Client: The target is SecA, the preprotein translocase subunit from Bacillales, or possibly one domain of it. Its sequence is: MFVVYFLENKNLLLSQFLRNVPALNEELKIKGRKGKVSSVNHIDEKIVHVQVILEEVKKHNLIVDNSKKKKRK

The starting binder is a nanobody of 118 residues: EVQLVESGGGVVQPGRSLRLSCAASGFSLSSYPMHWVRQAPGKGLEWIGIILSSGNRLYNPSLKSLVTISRDDSTNTLYLQMNSLRAEDTAIYYCARYDLDKARFDYWGKGTLVTVSS

Predicted starting complex, target first:
Amino acid sequence: MFVVYFLENKNLLLSQFLRNVPALNEELKIKGRKGKVSSVNHIDEKIVHVQVILEEVKKHNLIVDNSKKKKRK
Amino acid sequence: EVQLVESGGGVVQPGRSLRLSCAASGFSLSSYPMHWVRQAPGKGLEWIGIILSSGNRLYNPSLKSLVTISRDDSTNTLYLQMNSLRAEDTAIYYCARYDLDKARFDYWGKGTLVTVSS
């Protein structure tokens, strides 16, 4: 089992416990947005950072605003 | 200075519940992903769960029905509620702060021991 942090640049999108880490260039969907794995970085035996490039989805109303909160000093 | 201090461990009987605390100082719990991790005697680390700065929680699937993570921002305290404890839950329980930018755990508590024994 791996702890996977899915990132869009420096922004954390979500985290998951996964048995299998997404592969480079794998297509995936995060919170309803289509995207592609742009890099996979194994930090240690358990922690993995996965960068994704998300397709833009046109939004008429913003219902959820949790993807842009800053968590770092 | 940043500190993490776990408490609430001890000897408990099987089937009982226990709540662990992690008091944080020097930073806001709402600013970092926080992990609960345990280590049983002679075993490697086992991730229990994570609370993200947003408040979203993620649990190890094997423990999901047995544990709950919560955070009290007014007291800057992280909690781990454990139910239906079993002998295999005997471990040292740690809280840890994860720094996403540096891709590392930068602060760990010293741990609190939970022994589940009849």
């Amino acid at each position: 089992m791996f702890v996977v942090y899915f990132l869009e640049n420096k922004n954390l999108l979500l985290s998951q416990f996964l048995r299998n880490v997404p592969a480079l260039n794998e297509e995936l969907k995060i919170k309803g947005r289509k995207g592609k794995v742009s890099s996979v970085n194994h930090i240690d035996e358990k922690i993995v950072h996965v960068q994704v490039i998300l397709e833009e989805v046109k939004k008429h109303n913003l219902i959820v605003d949790n993807s842009k909160k800053k968590k770092r000093k | 200075e940043v500190q993490l201090v776990e408490s609430g461990g001890g000897v408990v009987q099987p089937g009982r519940s226990l709540r662990l605390s992690c008091a944080a100082s020097g930073f806001s719990l709402s600013s970092y992903p926080m992990h609960w991790v345990r280590q049983a005697p002679g075993k490697g680390l086992e991730w229990i769960g994570i609370i993200l700065s947003s408040g979203n929680r993620l649990y190890n699937p094997s423990l999901k029905s047995l544990v709950t993570i919560s955070r009290d921002d007014s007291t800057n305290t992280l909690y781990l509620q454990m139910n239906s404890l079993r002998a295999e839950d005997t471990a040292i329980y740690y809280c840890a702060r994860y720094d996403l930018d540096k891709a590392r755990f930068d602060y760990w508590g010293k741990g609190t021991l939970v022994t589940v024994s009849s």

Where do the two meet?

Consultant: Binding has not been measured, so every structure and outcome here is a computed prediction. Numbering runs sequentially along each chain and follows no antibody scheme.

The site is a largely hydrophobic surface made mostly of strands. Target Y5 is surrounded by the binder's P33 and H35 from CDR1 and Y98 and L100 from CDR3, and CDR3 also reaches target L12, I43, I47 and H49. CDR2 lies against target L12 and the stretch from S15 to F17. The binder's framework takes part too, with W47, N60 and P61 gathered around target F17.

Client: With the start as our working design, what does L52Q in CDR2 do?

Consultant: Predicted binding is weaker. The binder's L52 rests against target L12, one leucine on another. Glutamine is of roughly similar size but ends in a polar amide, which probably makes a poor partner for that hydrophobic side chain. The variant has no reliable placement on the target, so its new contacts are unknown. L52 stays.

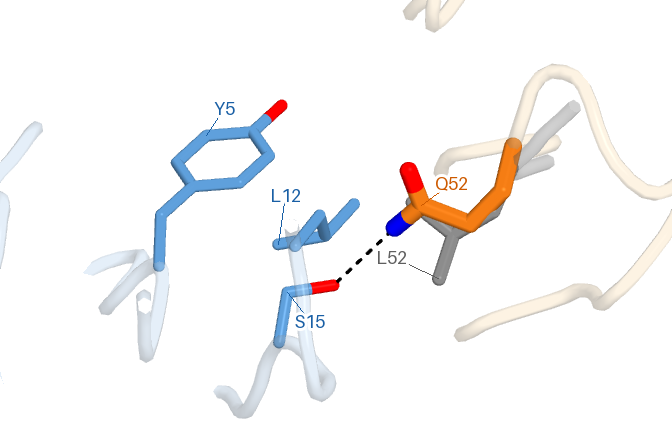
L52Q is shown near target Y5, L12 and S15, with the old side chain in gray, the new one in orange and target residues in blue. Only one of the repeated predictions is pictured each time, with dashes for its possible hydrogen bonds; the text follows the consensus of the predictions, so the two can differ.

Client: What about S31T in CDR1 together with L100T in CDR3?

Consultant: The pair reduces predicted binding. Binder S31 has no consistent contact with the target, whereas L100 sits against target Y5 and L12. Threonine is shorter and more polar than leucine, so lost hydrophobic contact at 100 is a plausible cause. But the variant's pose is uncertain and neither substitution appears alone, so the blame cannot be assigned. Both are dropped.

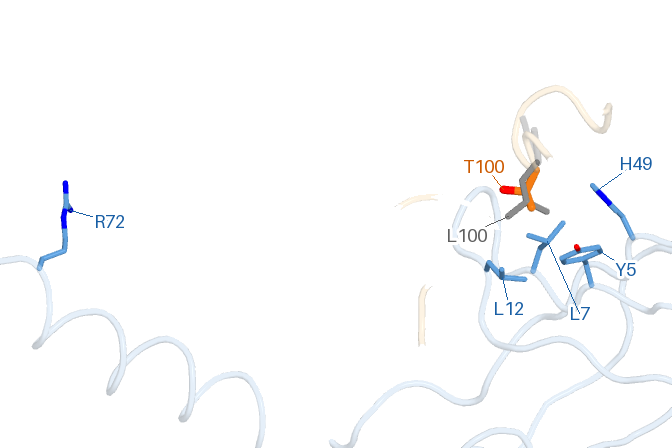
L100T appears with target Y5, L7, L12, H49 and R72.

Client: How does Y98D in CDR3 fare?

Consultant: Predicted binding is far weaker. The binder's Y98 lies against target Y5, I47 and H49 and forms a hydrogen bond to H49. Aspartate removes the ring and brings a charge into fairly hydrophobic surroundings, where shedding its water is likely to be costly. No dependable complex emerges, and Y98 is kept.

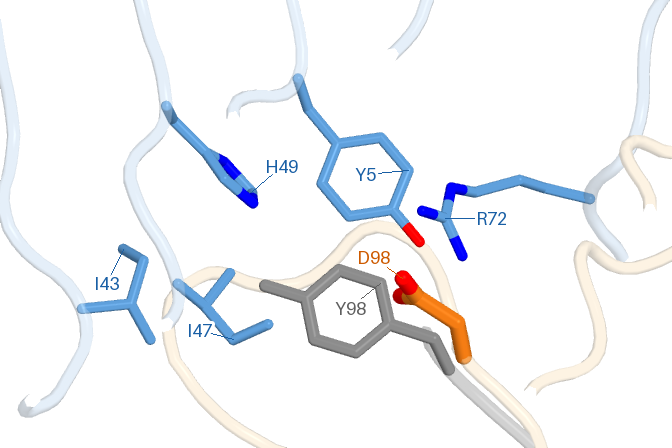
Y98D is laid onto the earlier design's pose, beside target Y5, I43, I47 and H49.

Client: And Y98F at the same position?

Consultant: That also greatly reduces predicted binding. Phenylalanine keeps the ring and lacks only the hydroxyl, which suggests that the hydrogen bond to target H49 matters and that an aromatic surface is not enough. This is an inference, since the variant cannot be placed with confidence. A substitution that looks conservative can still remove an important group, and the working design keeps its tyrosine.

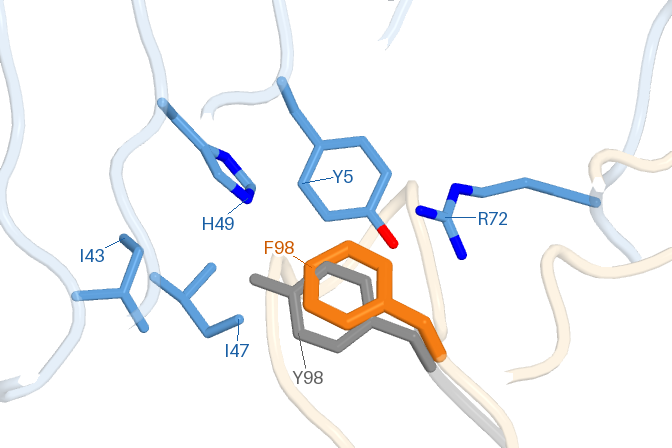
Y98F is overlaid on the earlier pose, with target Y5, I43, I47 and H49.

Client: What happens with L58A in CDR2?

Consultant: Predicted binding is much stronger. Binder L58 lies across target S15, Q16 and F17, while alanine touches only F17. Its neighbours gain, however: binder I50 now meets target F17, and binder L52 reaches target L14. The leucine may have been holding CDR2 away from the strand, so that a smaller side chain lets the loop settle closer. A residue with many contacts can still be a poor fit. L58A enters the working design.

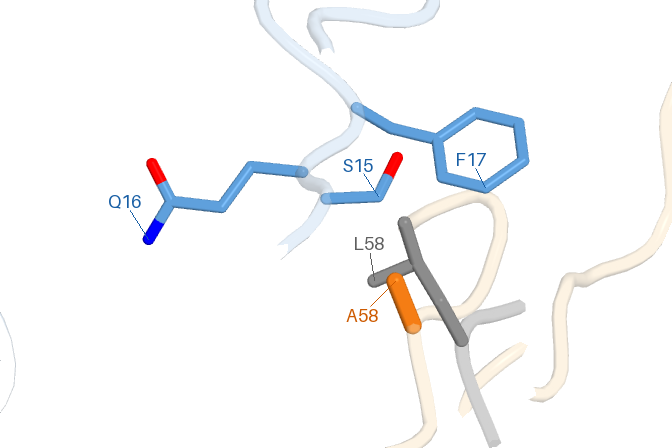
L58A is drawn with target S15, Q16 and F17.

Client: From there, what does A58F give?

Consultant: A large drop in predicted binding. The binder's A58 touches target F17, but the phenylalanine lies against target L14 and S15 instead. The ring seems too bulky for the space beside F17, which agrees with the idea that leucine crowds this spot. Alanine is retained.

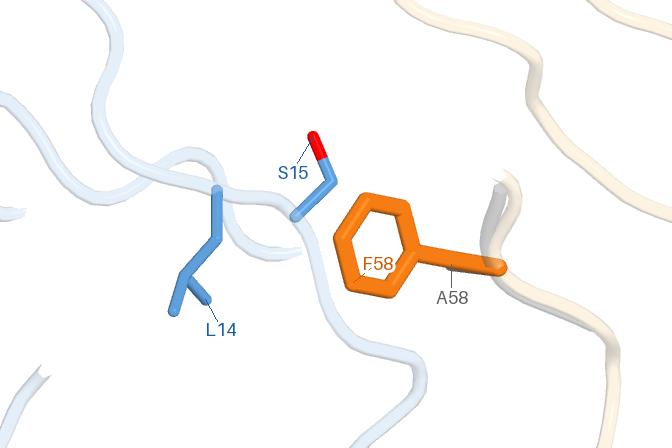
A58F is shown beside target L14 and S15, with the old binder laid onto the new pose.

Client: How about N56D, also in CDR2?

Consultant: Predicted binding is improved. Binder N56 only grazes target L13 and K31, whereas aspartate forms a salt bridge with K31, in a target loop. Asparagine and aspartate have nearly the same shape, so the gain most likely comes from placing a negative charge near the lysine. The working design now carries D56 and A58.

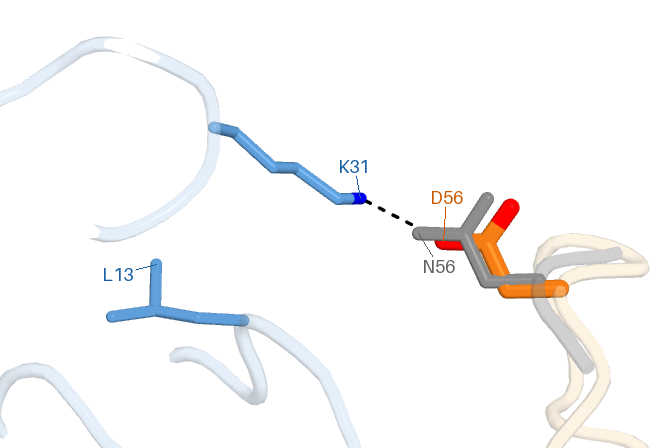
N56D appears with target L13 and K31.

Client: What does the round with H35Y in CDR1 show?

Consultant: Predicted binding is sharply reduced. The binder's H35 both leans on target Y5 and hydrogen-bonds to it. Tyrosine can form hydrogen bonds too, but it is longer and probably cannot put its hydroxyl where the histidine nitrogen sits without crowding the interface. The variant has no trustworthy pose to confirm that. H35 remains.

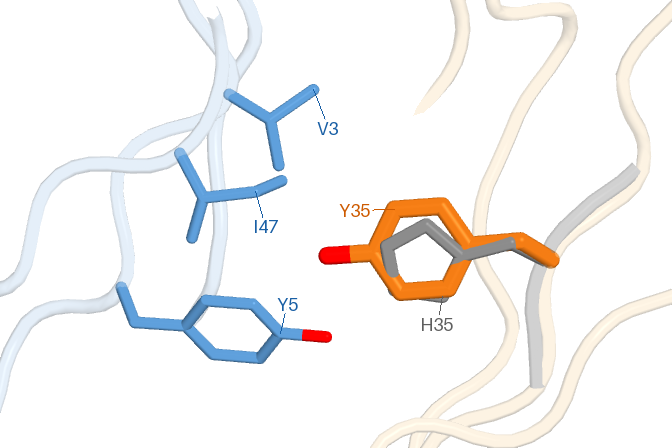
H35Y is set onto the earlier pose, near target V3, Y5 and I47.

Client: And Y59R in CDR2?

Consultant: Predicted binding is essentially unchanged. Binder Y59 only brushes target F17, and arginine does the same. That an aromatic side chain can give way to a charged one with so little effect suggests a position at the margin of the interface. The working design keeps Y59.

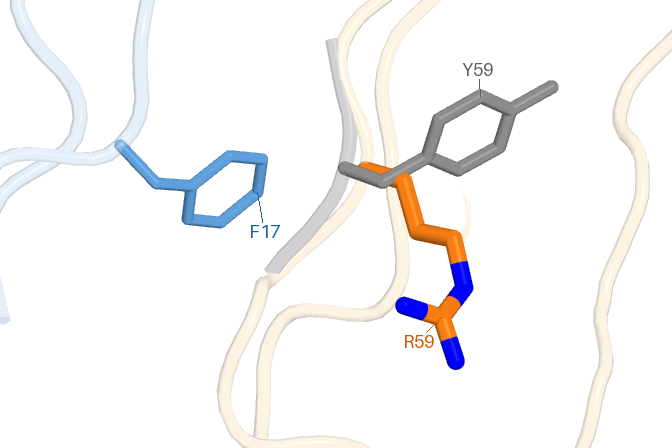
Y59R is drawn next to target F17.

Client: Back in CDR3, what comes of Y98W?

Consultant: Much weaker predicted binding. Tryptophan offers a larger ring system and a hydrogen bond donor, but the donor is positioned differently from the tyrosine hydroxyl. It presumably cannot reproduce both the fit against target Y5 and I47 and the bond to target H49. How this variant sits is unresolved, and it is set aside.

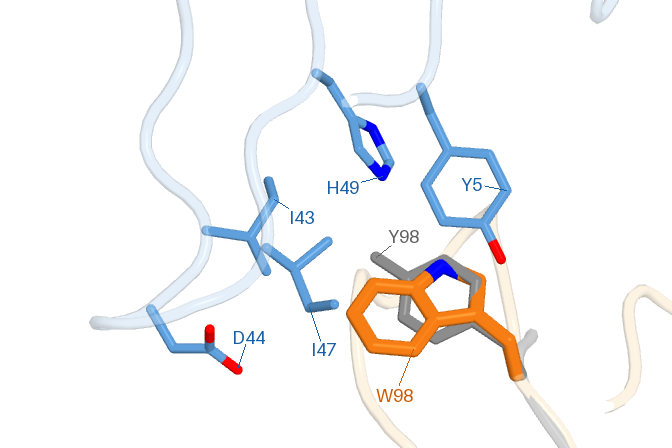
Y98W is superimposed on the earlier pose, among target Y5, I43, D44, I47 and H49.

Client: What is the effect of Y59I?

Consultant: It leaves predicted binding about the same. Isoleucine, like the tyrosine it replaces, makes only glancing contact with target F17. Aromatic, charged and branched aliphatic side chains all behave alike at binder position 59, so it appears to contribute little. Y59 is left in place.

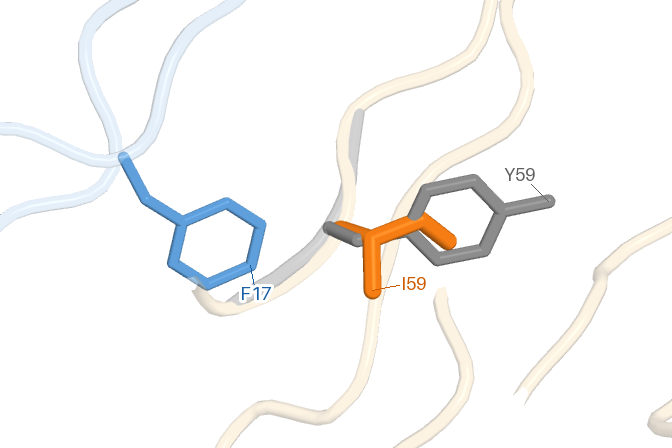
Y59I is shown with target F17.

Client: What about I50W and A58V together in CDR2?

Consultant: With both, predicted binding is stronger. Binder I50 touches target V3 and F17. Tryptophan keeps those contacts, extends over S15 and Q16, and adds a hydrogen bond to S15. At binder position 58, valine rests on target S15 and Q16 where alanine met F17. Elsewhere, binder H35 loses its close packing against target Y5 but keeps the hydrogen bond.

A broad ring with a polar NH plausibly suits this mix of hydrophobic and polar residues, and valine may be compact enough to fit alongside. The substitutions arrive together, so neither can take the credit alone. Both join D56 in the working design.

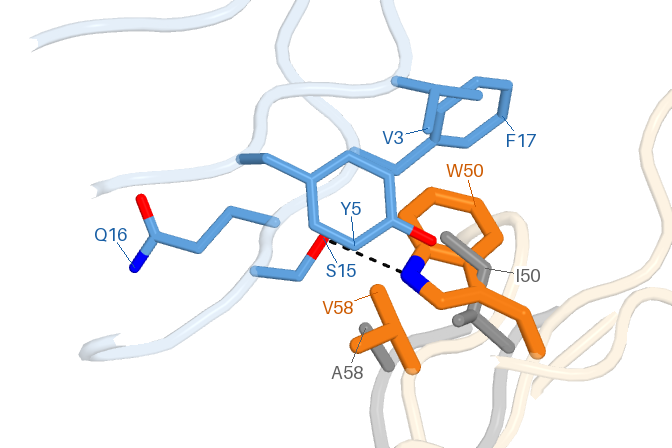
I50W and A58V are drawn with target V3, Y5, S15, Q16 and F17.

Client: How does V58K compare with that design?

Consultant: Its predicted binding is far weaker. Lysine keeps the contact with target S15 but gives up Q16, and the losses spread along CDR2: binder L52 parts from target L14 and S15, and the salt bridge from binder D56 to target K31 disappears. A long, positive side chain may displace the loop, and might also compete for D56. V58 stays.

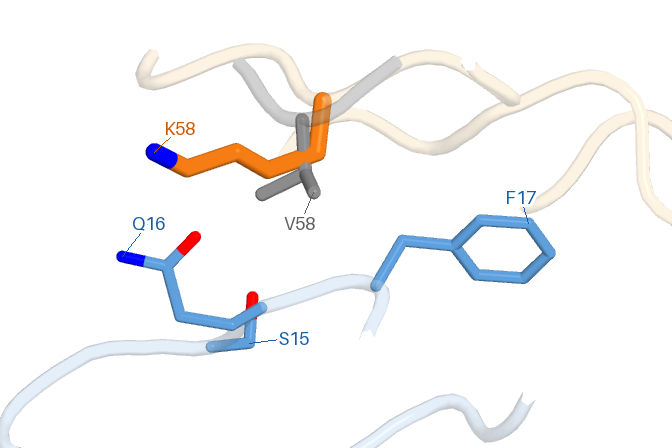
V58K appears beside target S15, Q16 and F17.

Client: What if D56N restores the starting residue there?

Consultant: Then predicted binding is reduced. The salt bridge to target K31 is gone, the asparagine finds no lasting contact, and binder L52 slips off target L14. This mirrors the N56D round and supports the value of the charge, now with different neighbours at 50 and 58. D56 is kept.

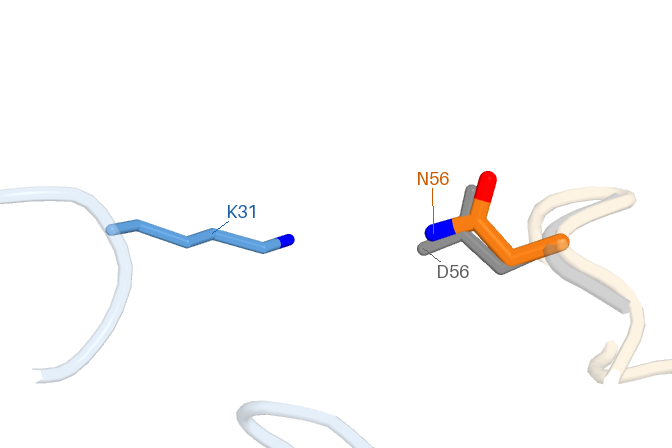
D56N is shown with target K31.

Client: And H35I in CDR1?

Consultant: Predicted binding falls steeply. In the working design, binder H35 hydrogen-bonds to target Y5, which an isoleucine side chain cannot do. No convincing pose is found for the variant. Taken with H35Y, this suggests that the position needs a polar group at a particular reach, and histidine is retained.

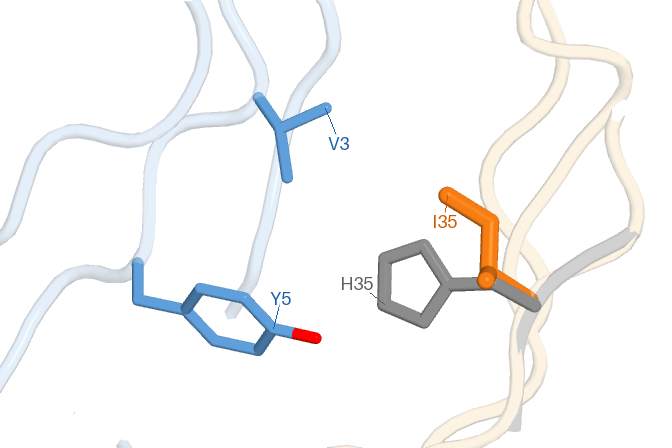
H35I is placed on the earlier pose, near target V3 and Y5.

Client: What does the round pairing W50N with V58N give?

Consultant: Greatly reduced predicted binding. Binder N50 hydrogen-bonds to target Y5 and S15, but the tryptophan's broad cover of V3, S15, Q16 and F17 is lost. Binder N58 bonds to the backbone of target S15 and lies against S15 and F17, where valine met S15 and Q16. Binder H35 regains its packing against target Y5, while binder P61 loses touch with target F17.

The new hydrogen bonds probably cannot repay the lost nonpolar contact, since polar groups must give up bonds to water to form them. The share of each substitution is unknown, and neither is carried forward.

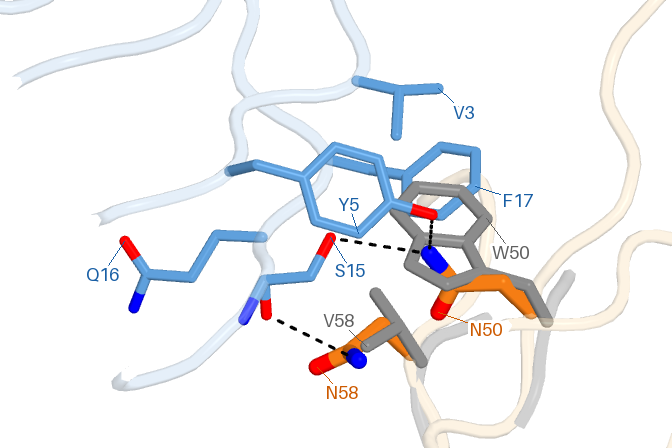
W50N and V58N are shown with target V3, Y5, S15, Q16 and F17.

Client: How does Y98L turn out?

Consultant: Predicted binding is much weaker. Leucine is hydrophobic, but it has neither the flat ring that binder Y98 sets against target Y5, I47 and H49 nor a group to bond with H49. Those losses are the likely cause, though the modelled complex is too uncertain to show new contacts. Y98 stays.

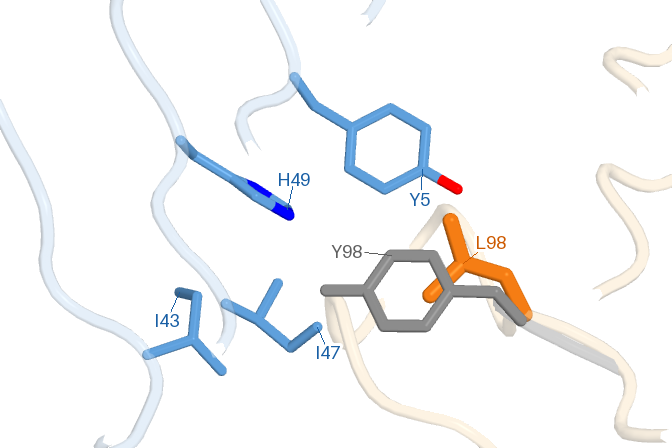
Y98L is laid over the earlier pose, with target Y5, I43, I47 and H49.

Client: And Y98W, now that the working design has W50 and V58?

Consultant: Once again predicted binding is far weaker, with no reliable placement. The changes in CDR2 do not appear to compensate for losing the tyrosine's fit and its hydrogen bond to target H49. The working design stands.

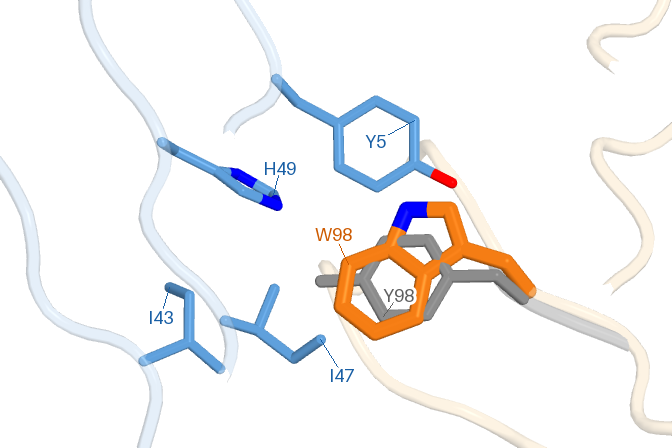
Y98W is overlaid on the earlier design's pose, beside target Y5, I43, I47 and H49.

Client: Which design ranks highest overall?

Consultant: The one that differs from the start by I50W, N56D and L58V, all in CDR2. Its predicted binding is much stronger than the start's, and its interface is modelled with confidence. Its sequence is: EVQLVESGGGVVQPGRSLRLSCAASGFSLSSYPMHWVRQAPGKGLEWIGWILSSGDRVYNPSLKSLVTISRDDSTNTLYLQMNSLRAEDTAIYYCARYDLDKARFDYWGKGTLVTVSS

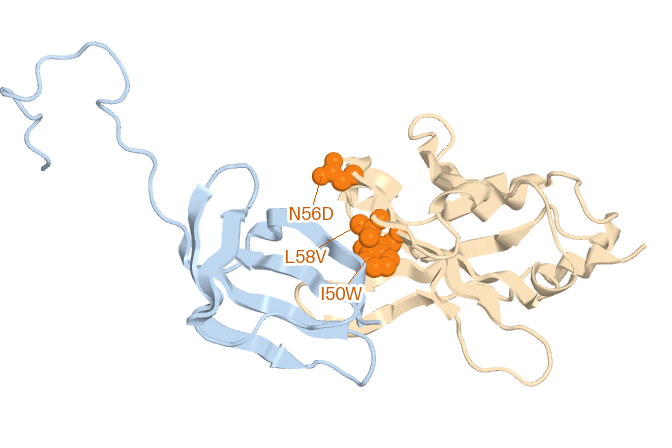
The whole final complex is shown with the target in pale blue, the binder in pale orange and the side chains that differ from the start as orange spheres.

Client: So what does this target want from a binder?

Consultant: The predictions favor hydrophobic cover of its strands, with a few well-placed polar groups. Around target Y5 and H49, they favor tyrosine at binder position 98 and histidine at 35, each supplying a hydrogen bond. Leucine is preferred at 52 against target L12, and probably at 100, although that evidence comes from a paired substitution.

Along target S15 to F17, they favor tryptophan at binder position 50 combined with valine at 58, or, less strongly, isoleucine with alanine. Aspartate at 56 supplies a negative charge for target K31. Binder P33, W47, N60, P61, A103 and F105 also line the interface but are never varied, so their preferences are unknown, while position 59 tolerates both replacements tried.

The predictions argue against replacing Y98 or H35, even with other aromatics, putting a long or bulky side chain at 58, removing the charge at 56, and trading the hydrophobic contacts of CDR2 for polar amides.